# Designing a minibinder against the transcriptional repressor MprA

The site on MprA considered here, a transcriptional repressor from Gammaproteobacteria, poses a problem of mixed chemistry. Much of it is a helical surface where small alanine, serine and valine side chains sit among charged aspartate, lysine and arginine. A binder has to cover the nonpolar atoms while leaving the nearby charges either paired or in water.

The target sequence is: MQDQPKKSDQEIDFGVLDEFLGYRLRRAQMNFFAKFGEVCEDLGISPGLFAVLAIVERNPGLTQTAVAQALGNDRSAMVAAVDKLESKNLLERRPAINDRRSYALFMTDAGSQFFVNAVERVSCYENEMAKCLDGEQEKQWLLNALERLANKSL

The starting design, an 85-residue minibinder, is: QFSYERFERRLEGFDDPKDQIKLGMSYFVLIGEDPDPDEEAQDQVLDTAIDLMEENGLELDDFQDEIAHPYHSFVRAYRRRIRRR

Predicted structure:
């Protein structure tokens, strides 16, 4: 007669949060980060470390501070992130030419090989996640919309 | 490999106490991610971060972005240590 709600299947009413771009973006991000953790667990890197490698791979010699700014990372967290990547022999620091307290970042050969493997894994799960979208055109529309939102000034 | 002495050297790159405390949070997590973590170094980093907070009148609420993942292990250790002090 009366249904007992299943504990794991209870529906939550998110109210006004369902109308907010910011909250929907956070939910999607949380899901993508959880999948990254599952897929890349044995590589010993996080989405944040992967992003650092991605920036340096395309921008060799960028300063540690510039990478932090590009990713929105706080400077202290970037120091620890680079220390970890350096300890894994994936990046190296070199003194910046005009600022002795700043470091320019470069991929090692091992880092470049590691990054190719990591990209293949991330791309695989990204493609699986994207199957919930209506084809390549909807994916491209979404990417463009997200880029516009990321660059919106108040 | 990530010793307390290395952490101290990295601290010298920061003048702002909040940045120094964030470095401590990051190093606490970094040391703990080692397959065989140096728990003594990790405790020293925690204690240094706590001392910096107390010296500067700061609390965990001053670091709201860091309270969330990935710093949950630091937050739990901080809360346990504060109860003992």
């Amino acid at each position: 007669m009366q249904d007992q709600p299943k504990k794991s299947d209870q529906e939550i009413d998110f109210g006004v949060l369902d109308e907010f771009l910011g909250y929907r973006l956070r939910r999607a991000q949380m899901n993508f980060f959880a999948k990254f953790g599952e897929v890349c667990e044995d590589l010993g890197i996080s989405p944040g470390l992967f992003a650092v490698l991605a920036i340096v791979e395309r921008n060799p010699g960028l300063t540690q501070t510039a990478v932090a700014q590009a990713l929105g990372n706080d400077r202290s967290a970037m120091v620890a992130a680079v220390d970890k990547l350096e300890s894994k022999n994936l990046l190296e620091r070199r003194p910046a030419i005009n600022d002795r307290r700043s470091y320019a970042l470069f991929m090692t050969d091992a880092g470049s090989q590691f990054f190719v493997n990591a990209v293949e894994r991330v791309s695989c799960y990204e493609n699986e996640m994207a199957k919930c979208l209506d084809g390549e055109q909807e994916k491209q529309w979404l990417l463009n919309a997200l880029e516009r939102l990321a660059n919106k000034s108040l | 490999q990530f010793s307390y002495e290395r952490f101290e050297r990295r601290l010298e790159g920061f003048d702002d106490p909040k940045d120094q405390i964030k470095l401590g949070m990051s190093y606490f997590v970094l040391i703990g991610e080692d397959p065989d973590p140096d728990e003594e170094a990790q405790d020293q980093v925690l204690d240094t971060a706590i001392d910096l907070m107390e010296e500067n009148g700061l609390e965990l609420d001053d670091f709201q972005d860091e309270i969330a993942h990935p710093y949950h292990s630091f937050v739990r250790a901080y809360r346990r240590r504060i109860r003992r002090r």

Every structure and binding outcome here is a prediction, with no experimental measurement behind it. Each candidate is made from and compared with the parent sequence, meaning the best design up to that point. Mutations always refer to the binder.

Candidate 1. Problem: Lys22, in binder helix 2, only grazes target Asp74 and Ser76. What does K22M do? Solution: Predicted affinity decreases, and no reliable bound structure emerges. Methionine has a similar reach but no charge, so the lysine may contribute a longer-range attraction to target Asp74.

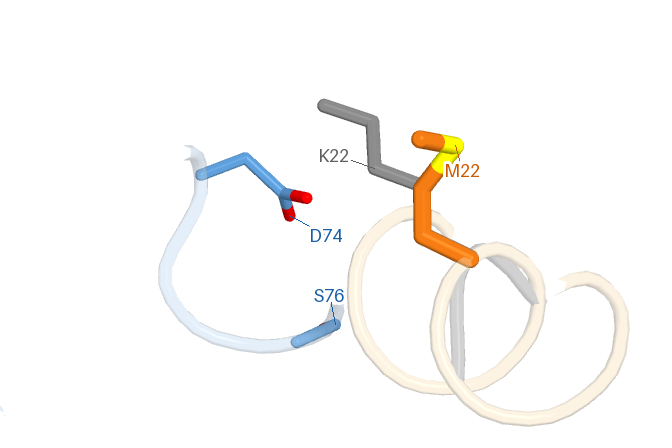
K22M laid onto the parent's pose near target Asp74 and Ser76, with the old side chain gray, the new one orange and target residues blue. In every panel, a dashed line is a polar contact in that particular model; a bond that most other predictions lack is treated as absent in the text.

Candidate 2. Problem: Leu23, also in helix 2, rests against target Val79. How does L23P fare? Solution: It is expected to be a weaker binder, and its placement is uncertain. Proline offers less nonpolar surface and lacks the backbone NH that a helix uses for hydrogen bonding, so both the contact and the helix probably suffer.

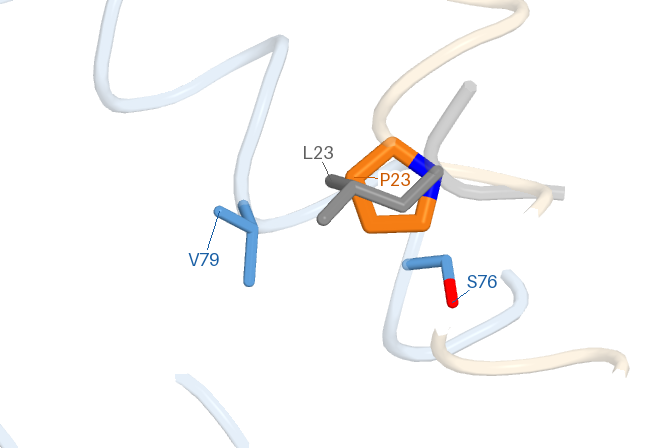
L23P laid onto the parent's pose, beside target Ser76 and Val79.

Candidate 3. Problem: Glu33 in helix 2 forms a salt bridge with target Lys84. What follows from E33Y? Solution: The mutation is predicted to be deleterious, with no dependable model of the complex. A likely cause is that a bulky, neutral ring cannot replace the charge pair.

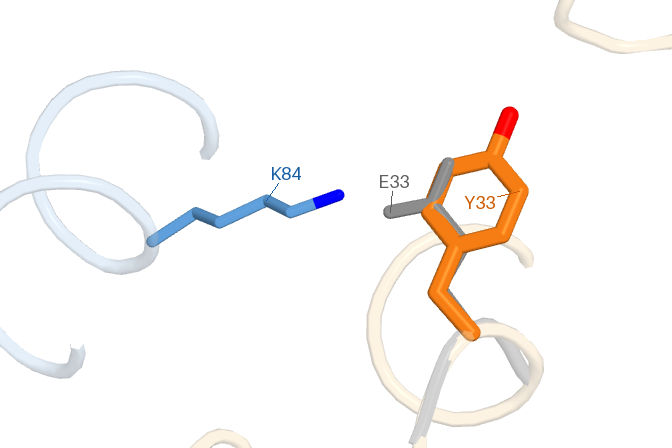
E33Y overlaid on the parent's pose, with target Lys84.

Candidate 4. Problem: E33Q changes the same partner of target Lys84 from an acid to an amide. What is the effect? Solution: Predicted affinity falls, and the binding geometry is unresolved. Glutamine is nearly the same shape as glutamate, which points to the negative charge as the useful feature.

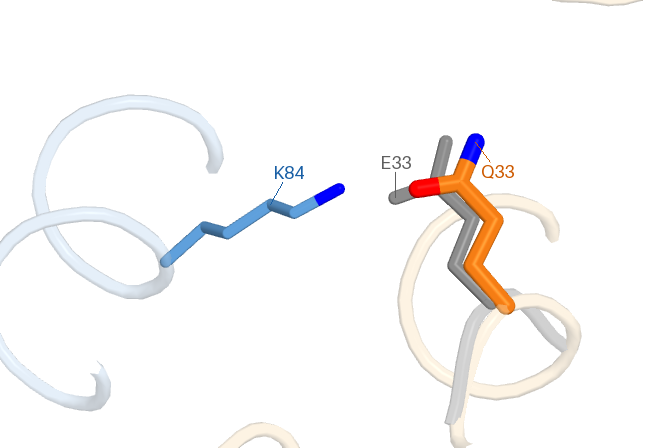
E33Q overlaid on the parent's pose, with target Lys84.

Candidate 5. Problem: Along helix 2, Asp19 makes a backbone hydrogen bond with target Ser76 and lies near the like-charged target Asp74. Ser26 skims target Ser76, Ala77 and Ala80, while Leu30 leans on target Ala80 and Lys84. What does D19K/S26N/L30M do? Solution: This candidate is expected to bind more weakly and cannot be placed with confidence. A lysine near an acid looks sensible on paper, but its effect cannot be separated from those of the other two mutations.

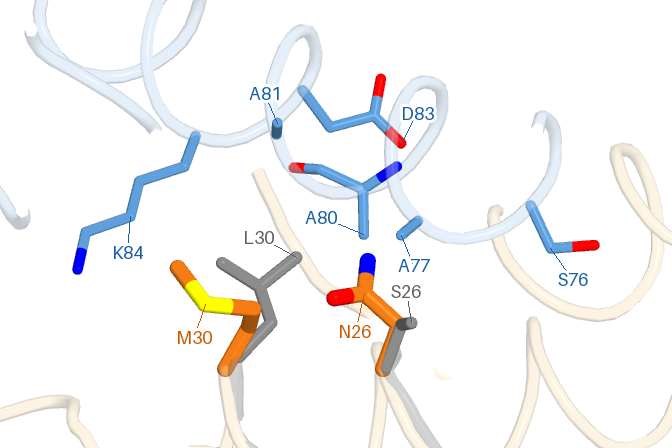
L30M and S26N on the parent's pose, with target residues including Ala77, Ala80 and Lys84.

Candidate 6. Problem: Arg10 in helix 1 touches target Val79 and forms a salt bridge with target Asp83, close to target Arg93. Tyr27 in helix 2 hydrogen-bonds to the same aspartate, and Leu30 covers target Ala80 and Lys84. How does R10K/Y27N/L30D compare? Solution: Predicted affinity decreases, leaving no trustworthy pose. Asparagine may be too short to reach the aspartate, and a charge at position 30 may be costly to bury, though neither change is tested alone.

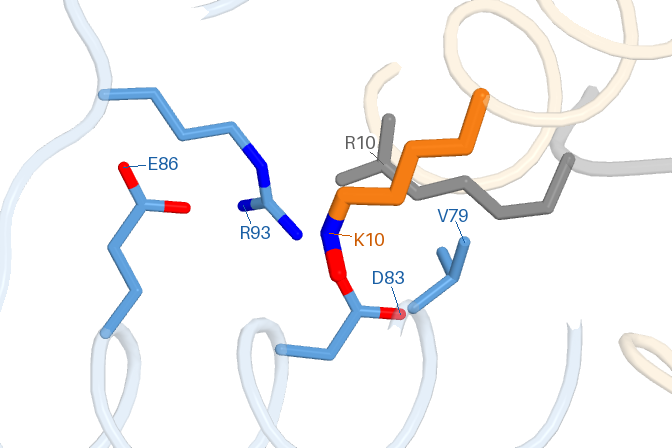
R10K with target Val79, Asp83, Glu86 and Arg93.

Candidate 7. Problem: Phe14, in the loop after helix 1, lies against target Arg75, Ser76 and Val79. What happens with F14S? Solution: The change is predicted to be deleterious, and the complex is poorly defined. A small polar serine presumably leaves bare the surface that the ring covers.

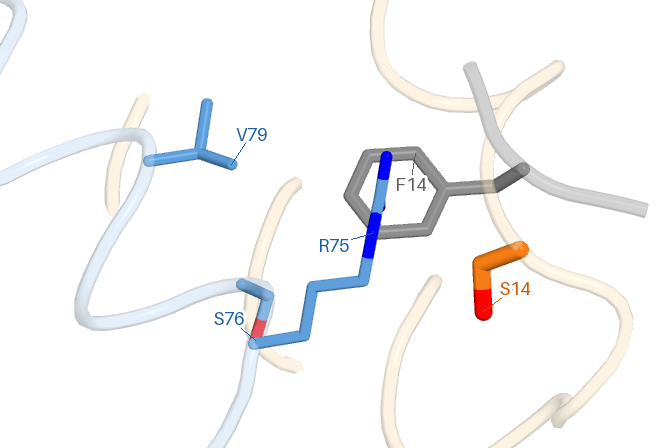
F14S with target Arg75, Ser76 and Val79.

Candidate 8. Problem: E33D shortens the side chain that pairs with target Lys84 by one methylene group. What is the result? Solution: Predicted affinity increases greatly, and this becomes the parent sequence. Asp33 gives up the salt bridge and only brushes target Gly44 and Ser46, but the whole binder shifts. Its Arg6 now touches target Asp83 and pairs with target Glu86, and its Tyr27 meets target Ala80. Binder Phe2 leaves target Ser87, and binder Asp19 moves clear of target Asp74. The gain probably comes from this reseating more than from any contact of Asp33 itself.

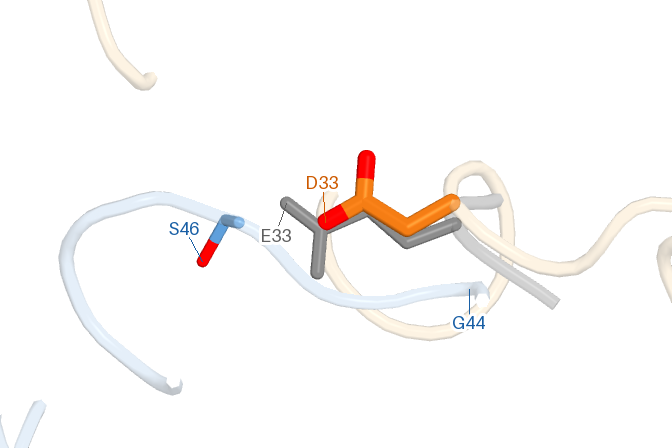
E33D near target Gly44 and Ser46, with the old binder laid onto the new pose.

Candidate 9. Problem: Glu66 sits in a binder loop with no steady hold on the target. What does E66F do? Solution: It is expected to give a weaker binder. Phe66 does reach target Asp74 and Ala77, and Asp33 pairs with target Lys84. However, binder Phe2, Arg6 and Leu30 lose their packing against target Lys84, Asp83 and Leu49 respectively, and binder Asp19 is again near target Asp74. The new contact seems to draw the interface back toward its starting arrangement.

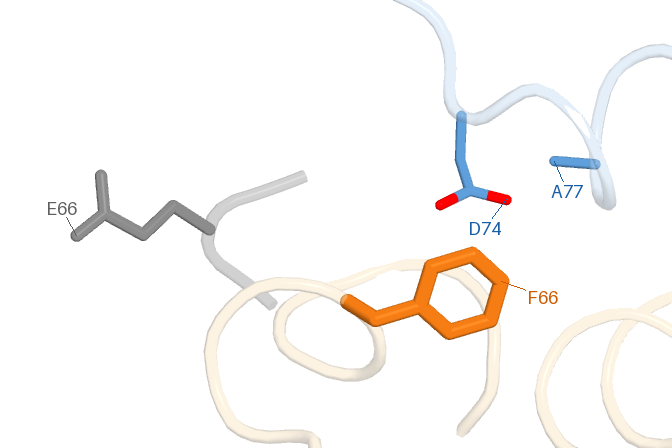
E66F near target Asp74 and Ala77, with the old binder laid onto the new pose.

Candidate 10. Problem: Leu23 now contacts target Ser76 and Val79, Tyr27 contacts target Ala80 and Asp83, and loop residue Ala68 has no consistent partner. How does L23S/Y27R/A68L fare? Solution: Predicted affinity drops sharply, and no clear binding mode remains. Arginine could in principle pair with the aspartate, but losing two central packing residues plausibly outweighs that.

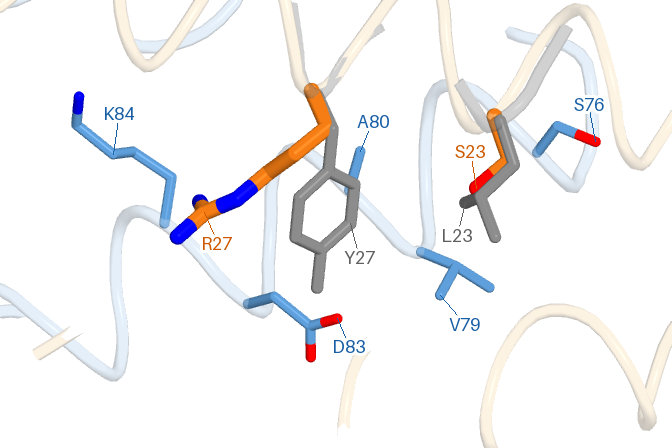
L23S and Y27R on the parent's pose, with target Ser76, Val79, Ala80, Asp83 and Lys84.

Candidate 11. Problem: F14L puts an aliphatic side chain where the ring meets target Arg75, Ser76 and Val79. What follows? Solution: The mutation is predicted to be strongly deleterious, with no reliable pose. Together with F14S, this suggests that being nonpolar is not enough and that the ring's size and flat shape matter.

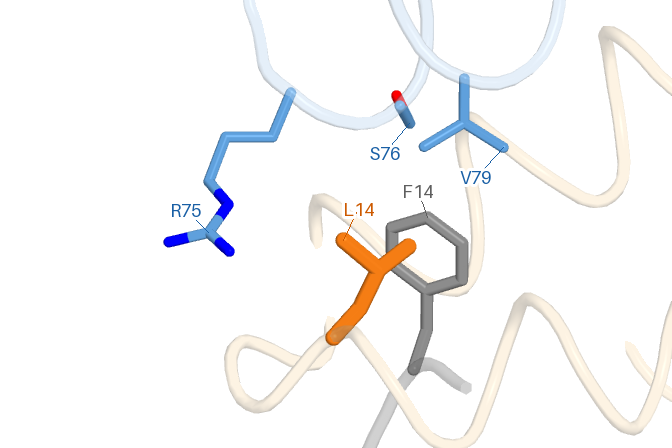
F14L with target Arg75, Ser76 and Val79.

Candidate 12. Problem: Asp19 has its backbone hydrogen bond to target Ser76, Ser26 lightly touches target Ser76, Ala77 and Ala80, and Ala68 makes no steady contact. What does D19L/S26W/A68L do? Solution: A much weaker binder is expected, and its position is undetermined. Tryptophan may be too large for a spot so near the target helix, although either leucine could share the blame.

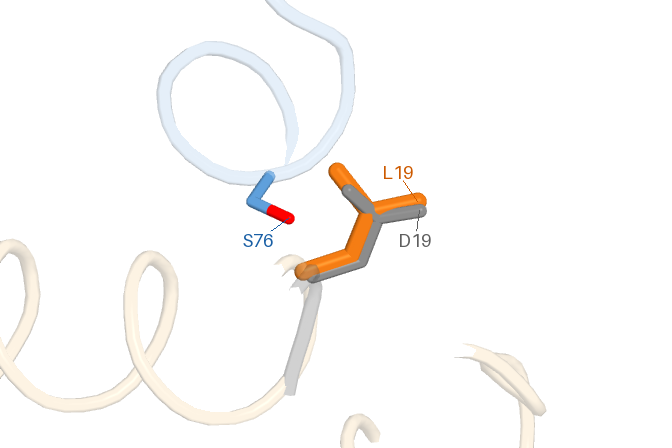
D19L on the parent's pose, beside target Ser76.

Candidate 13. Problem: Phe2, near the binder's N-terminus, rests on target Asp83 and Lys84. Gly13 in helix 1 makes a backbone hydrogen bond with target Arg75, and Asp33 grazes target Gly44 and Ser46. How does F2L/G13E/D33E compare? Solution: It is expected to be a stronger binder and becomes the parent sequence. Leu2 and Glu13 keep their predecessors' contacts, while the restored Glu33 settles against target Ser46. Glu13 may steady the helix or attract the nearby target arginine, but the contacts change too little to explain the gain, and no single mutation can be credited.

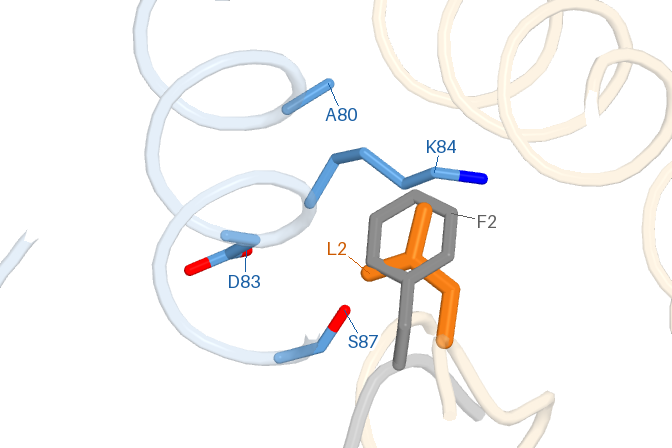
F2L with target Ala80, Asp83, Lys84 and Ser87.

Candidate 14. Problem: Arg10 engages target Val79 and Asp83, Phe14 covers target Arg75, Ser76 and Val79, and Glu33 touches target Ser46. What is the effect of R10K/F14W/E33S? Solution: Predicted affinity decreases steeply. Lys10 keeps the salt bridge with target Asp83 but no longer packs against it, and Ser33 scarcely reaches target Gly44 and Lys84. Trp14 covers the same residues as before, yet neighboring Glu13 loses its hydrogen bond to target Arg75. The larger ring may displace the backbone, adding to the other losses.

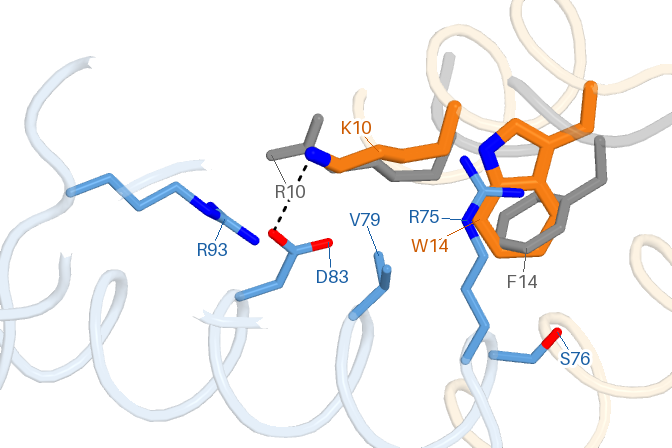
R10K and F14W with target Arg75, Ser76, Val79, Asp83 and Arg93.

Candidate 15. Problem: Leu2 lies against target Asp83 and Lys84. What does L2Q do? Solution: It is predicted to be deleterious. Gln2 holds no steady contact and binder Arg6 loses its salt bridge with target Asp83, although binder Pro35 picks up target Gly44. Even charged residues have nonpolar stems, which probably suit leucine or phenylalanine better than a polar amide.

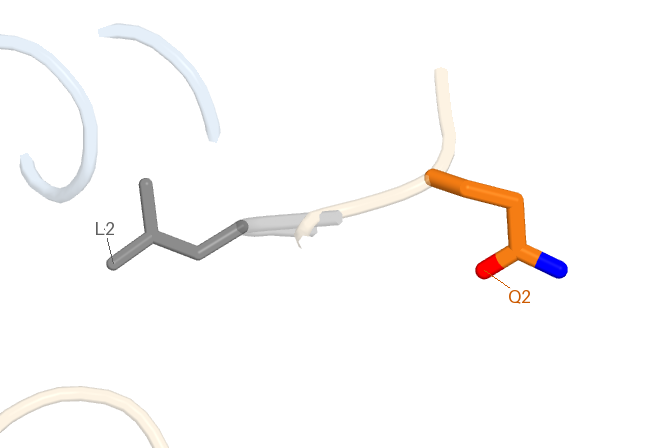
L2Q with the old binder laid onto the new pose and no target residue near enough to draw.

Candidate 16. Problem: Gln1 just reaches target Ser87, while binder Pro70 in a loop and His72 in helix 4 have no lasting target contact. What comes of Q1G/P70N/H72S? Solution: The set is predicted to be neutral and is not carried forward. Contacts at all three positions are unchanged, consistent with their lying at or beyond the interface rim.

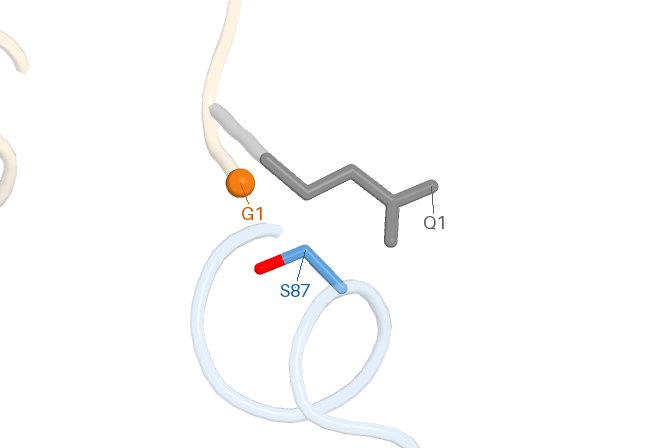
Q1G beside target Ser87.

Candidate 17. Problem: Ser26 skims target Ser76, Ala77 and Ala80, Glu33 meets target Ser46, and loop residue Pro35 rests on target Asp42. How does S26T/E33D/P35K fare? Solution: Predicted affinity decreases. Thr26 fits against both alanines, but neither Asp33 nor Lys35 keeps a steady contact, and those losses may outweigh the added packing. The predicted benefit of E33D in candidate 8 is no guarantee in a different parent with different companions.

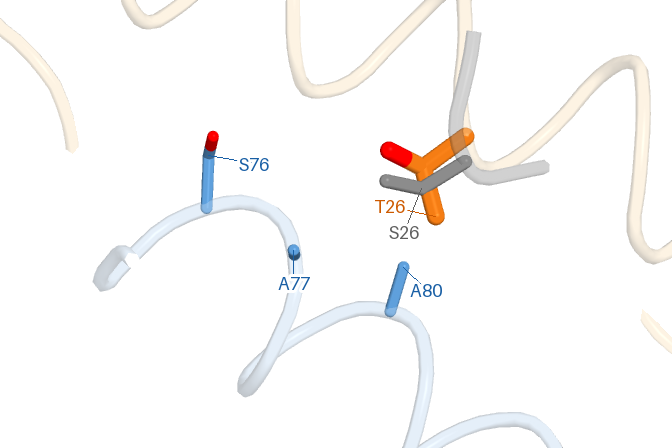
S26T with target Ser76, Ala77 and Ala80.

Candidate 18. Problem: R10K/F14Y/E33A alters the arginine on target Val79 and Asp83, the ring on target Arg75, Ser76 and Val79, and the glutamate on target Ser46. What results? Solution: The candidate is expected to be a far weaker binder, with no well-defined complex. Burying a tyrosine hydroxyl, losing arginine's broad head group or removing the acid could each contribute.

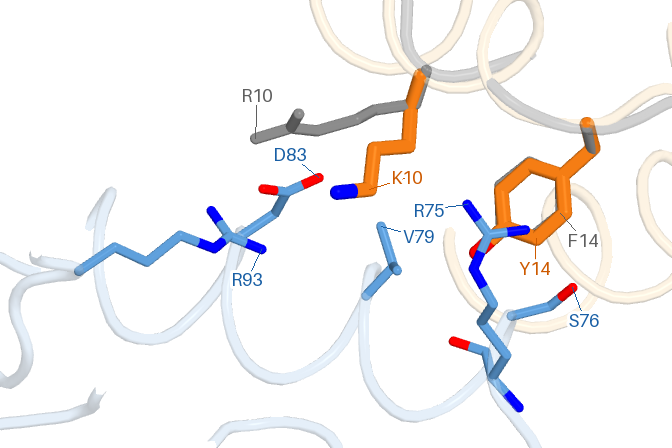
R10K and F14Y on the parent's pose, with target Arg75, Ser76, Val79, Asp83 and Arg93.

The best design overall is candidate 13, predicted to bind far more strongly than the start and modelled with a confident interface. Because position 33 returns to glutamate, it differs from the start only by F2L/G13E.

Its sequence is: QLSYERFERRLEEFDDPKDQIKLGMSYFVLIGEDPDPDEEAQDQVLDTAIDLMEENGLELDDFQDEIAHPYHSFVRAYRRRIRRR

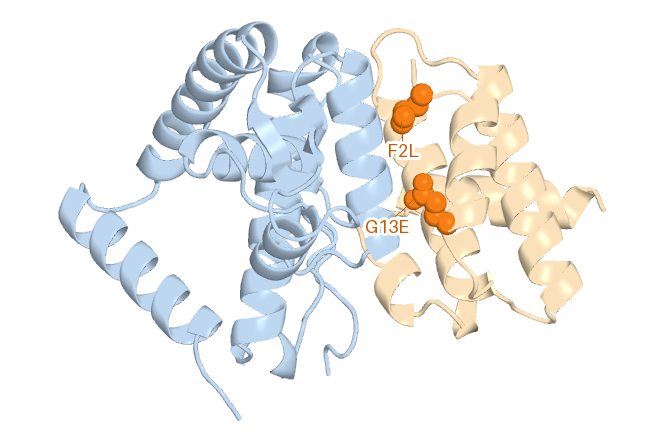
The final complex, with the target pale blue, the binder pale orange and the side chains changed by F2L/G13E as orange spheres.

The predictions favor a binder that lays nonpolar side chains along the target helix from Arg75 to Lys84. Binder Phe14 and Leu23 share target Val79, Tyr27 and Leu30 cover target Ala80, and Leu2 rests on target Asp83 and Lys84. Single mutations support phenylalanine over leucine or serine at position 14, and leucine over glutamine at position 2. The case for Arg10, Tyr27 and Leu30 rests on their contacts and on grouped mutations.

Around this core, the predictions favor complementary polar groups. Binder Arg6, Arg10 and Tyr27 converge on target Asp83, with Arg6 also pairing with target Glu86. Binder Asp34 pairs with target Lys84, and binder Glu13 and Asp19 make backbone hydrogen bonds to target Arg75 and Ser76. Lysine is preferred to methionine at position 22, and position 33 does best with an acid, whose ideal length appears to depend on context.

The changes to avoid are proline within helix 2, smaller or polar replacements for the core residues, an uncharged position 33 and probably great bulk at position 26. An added hydrophobic contact at the rim also calls for caution, since predicted affinity can fall when it comes at the expense of packing elsewhere.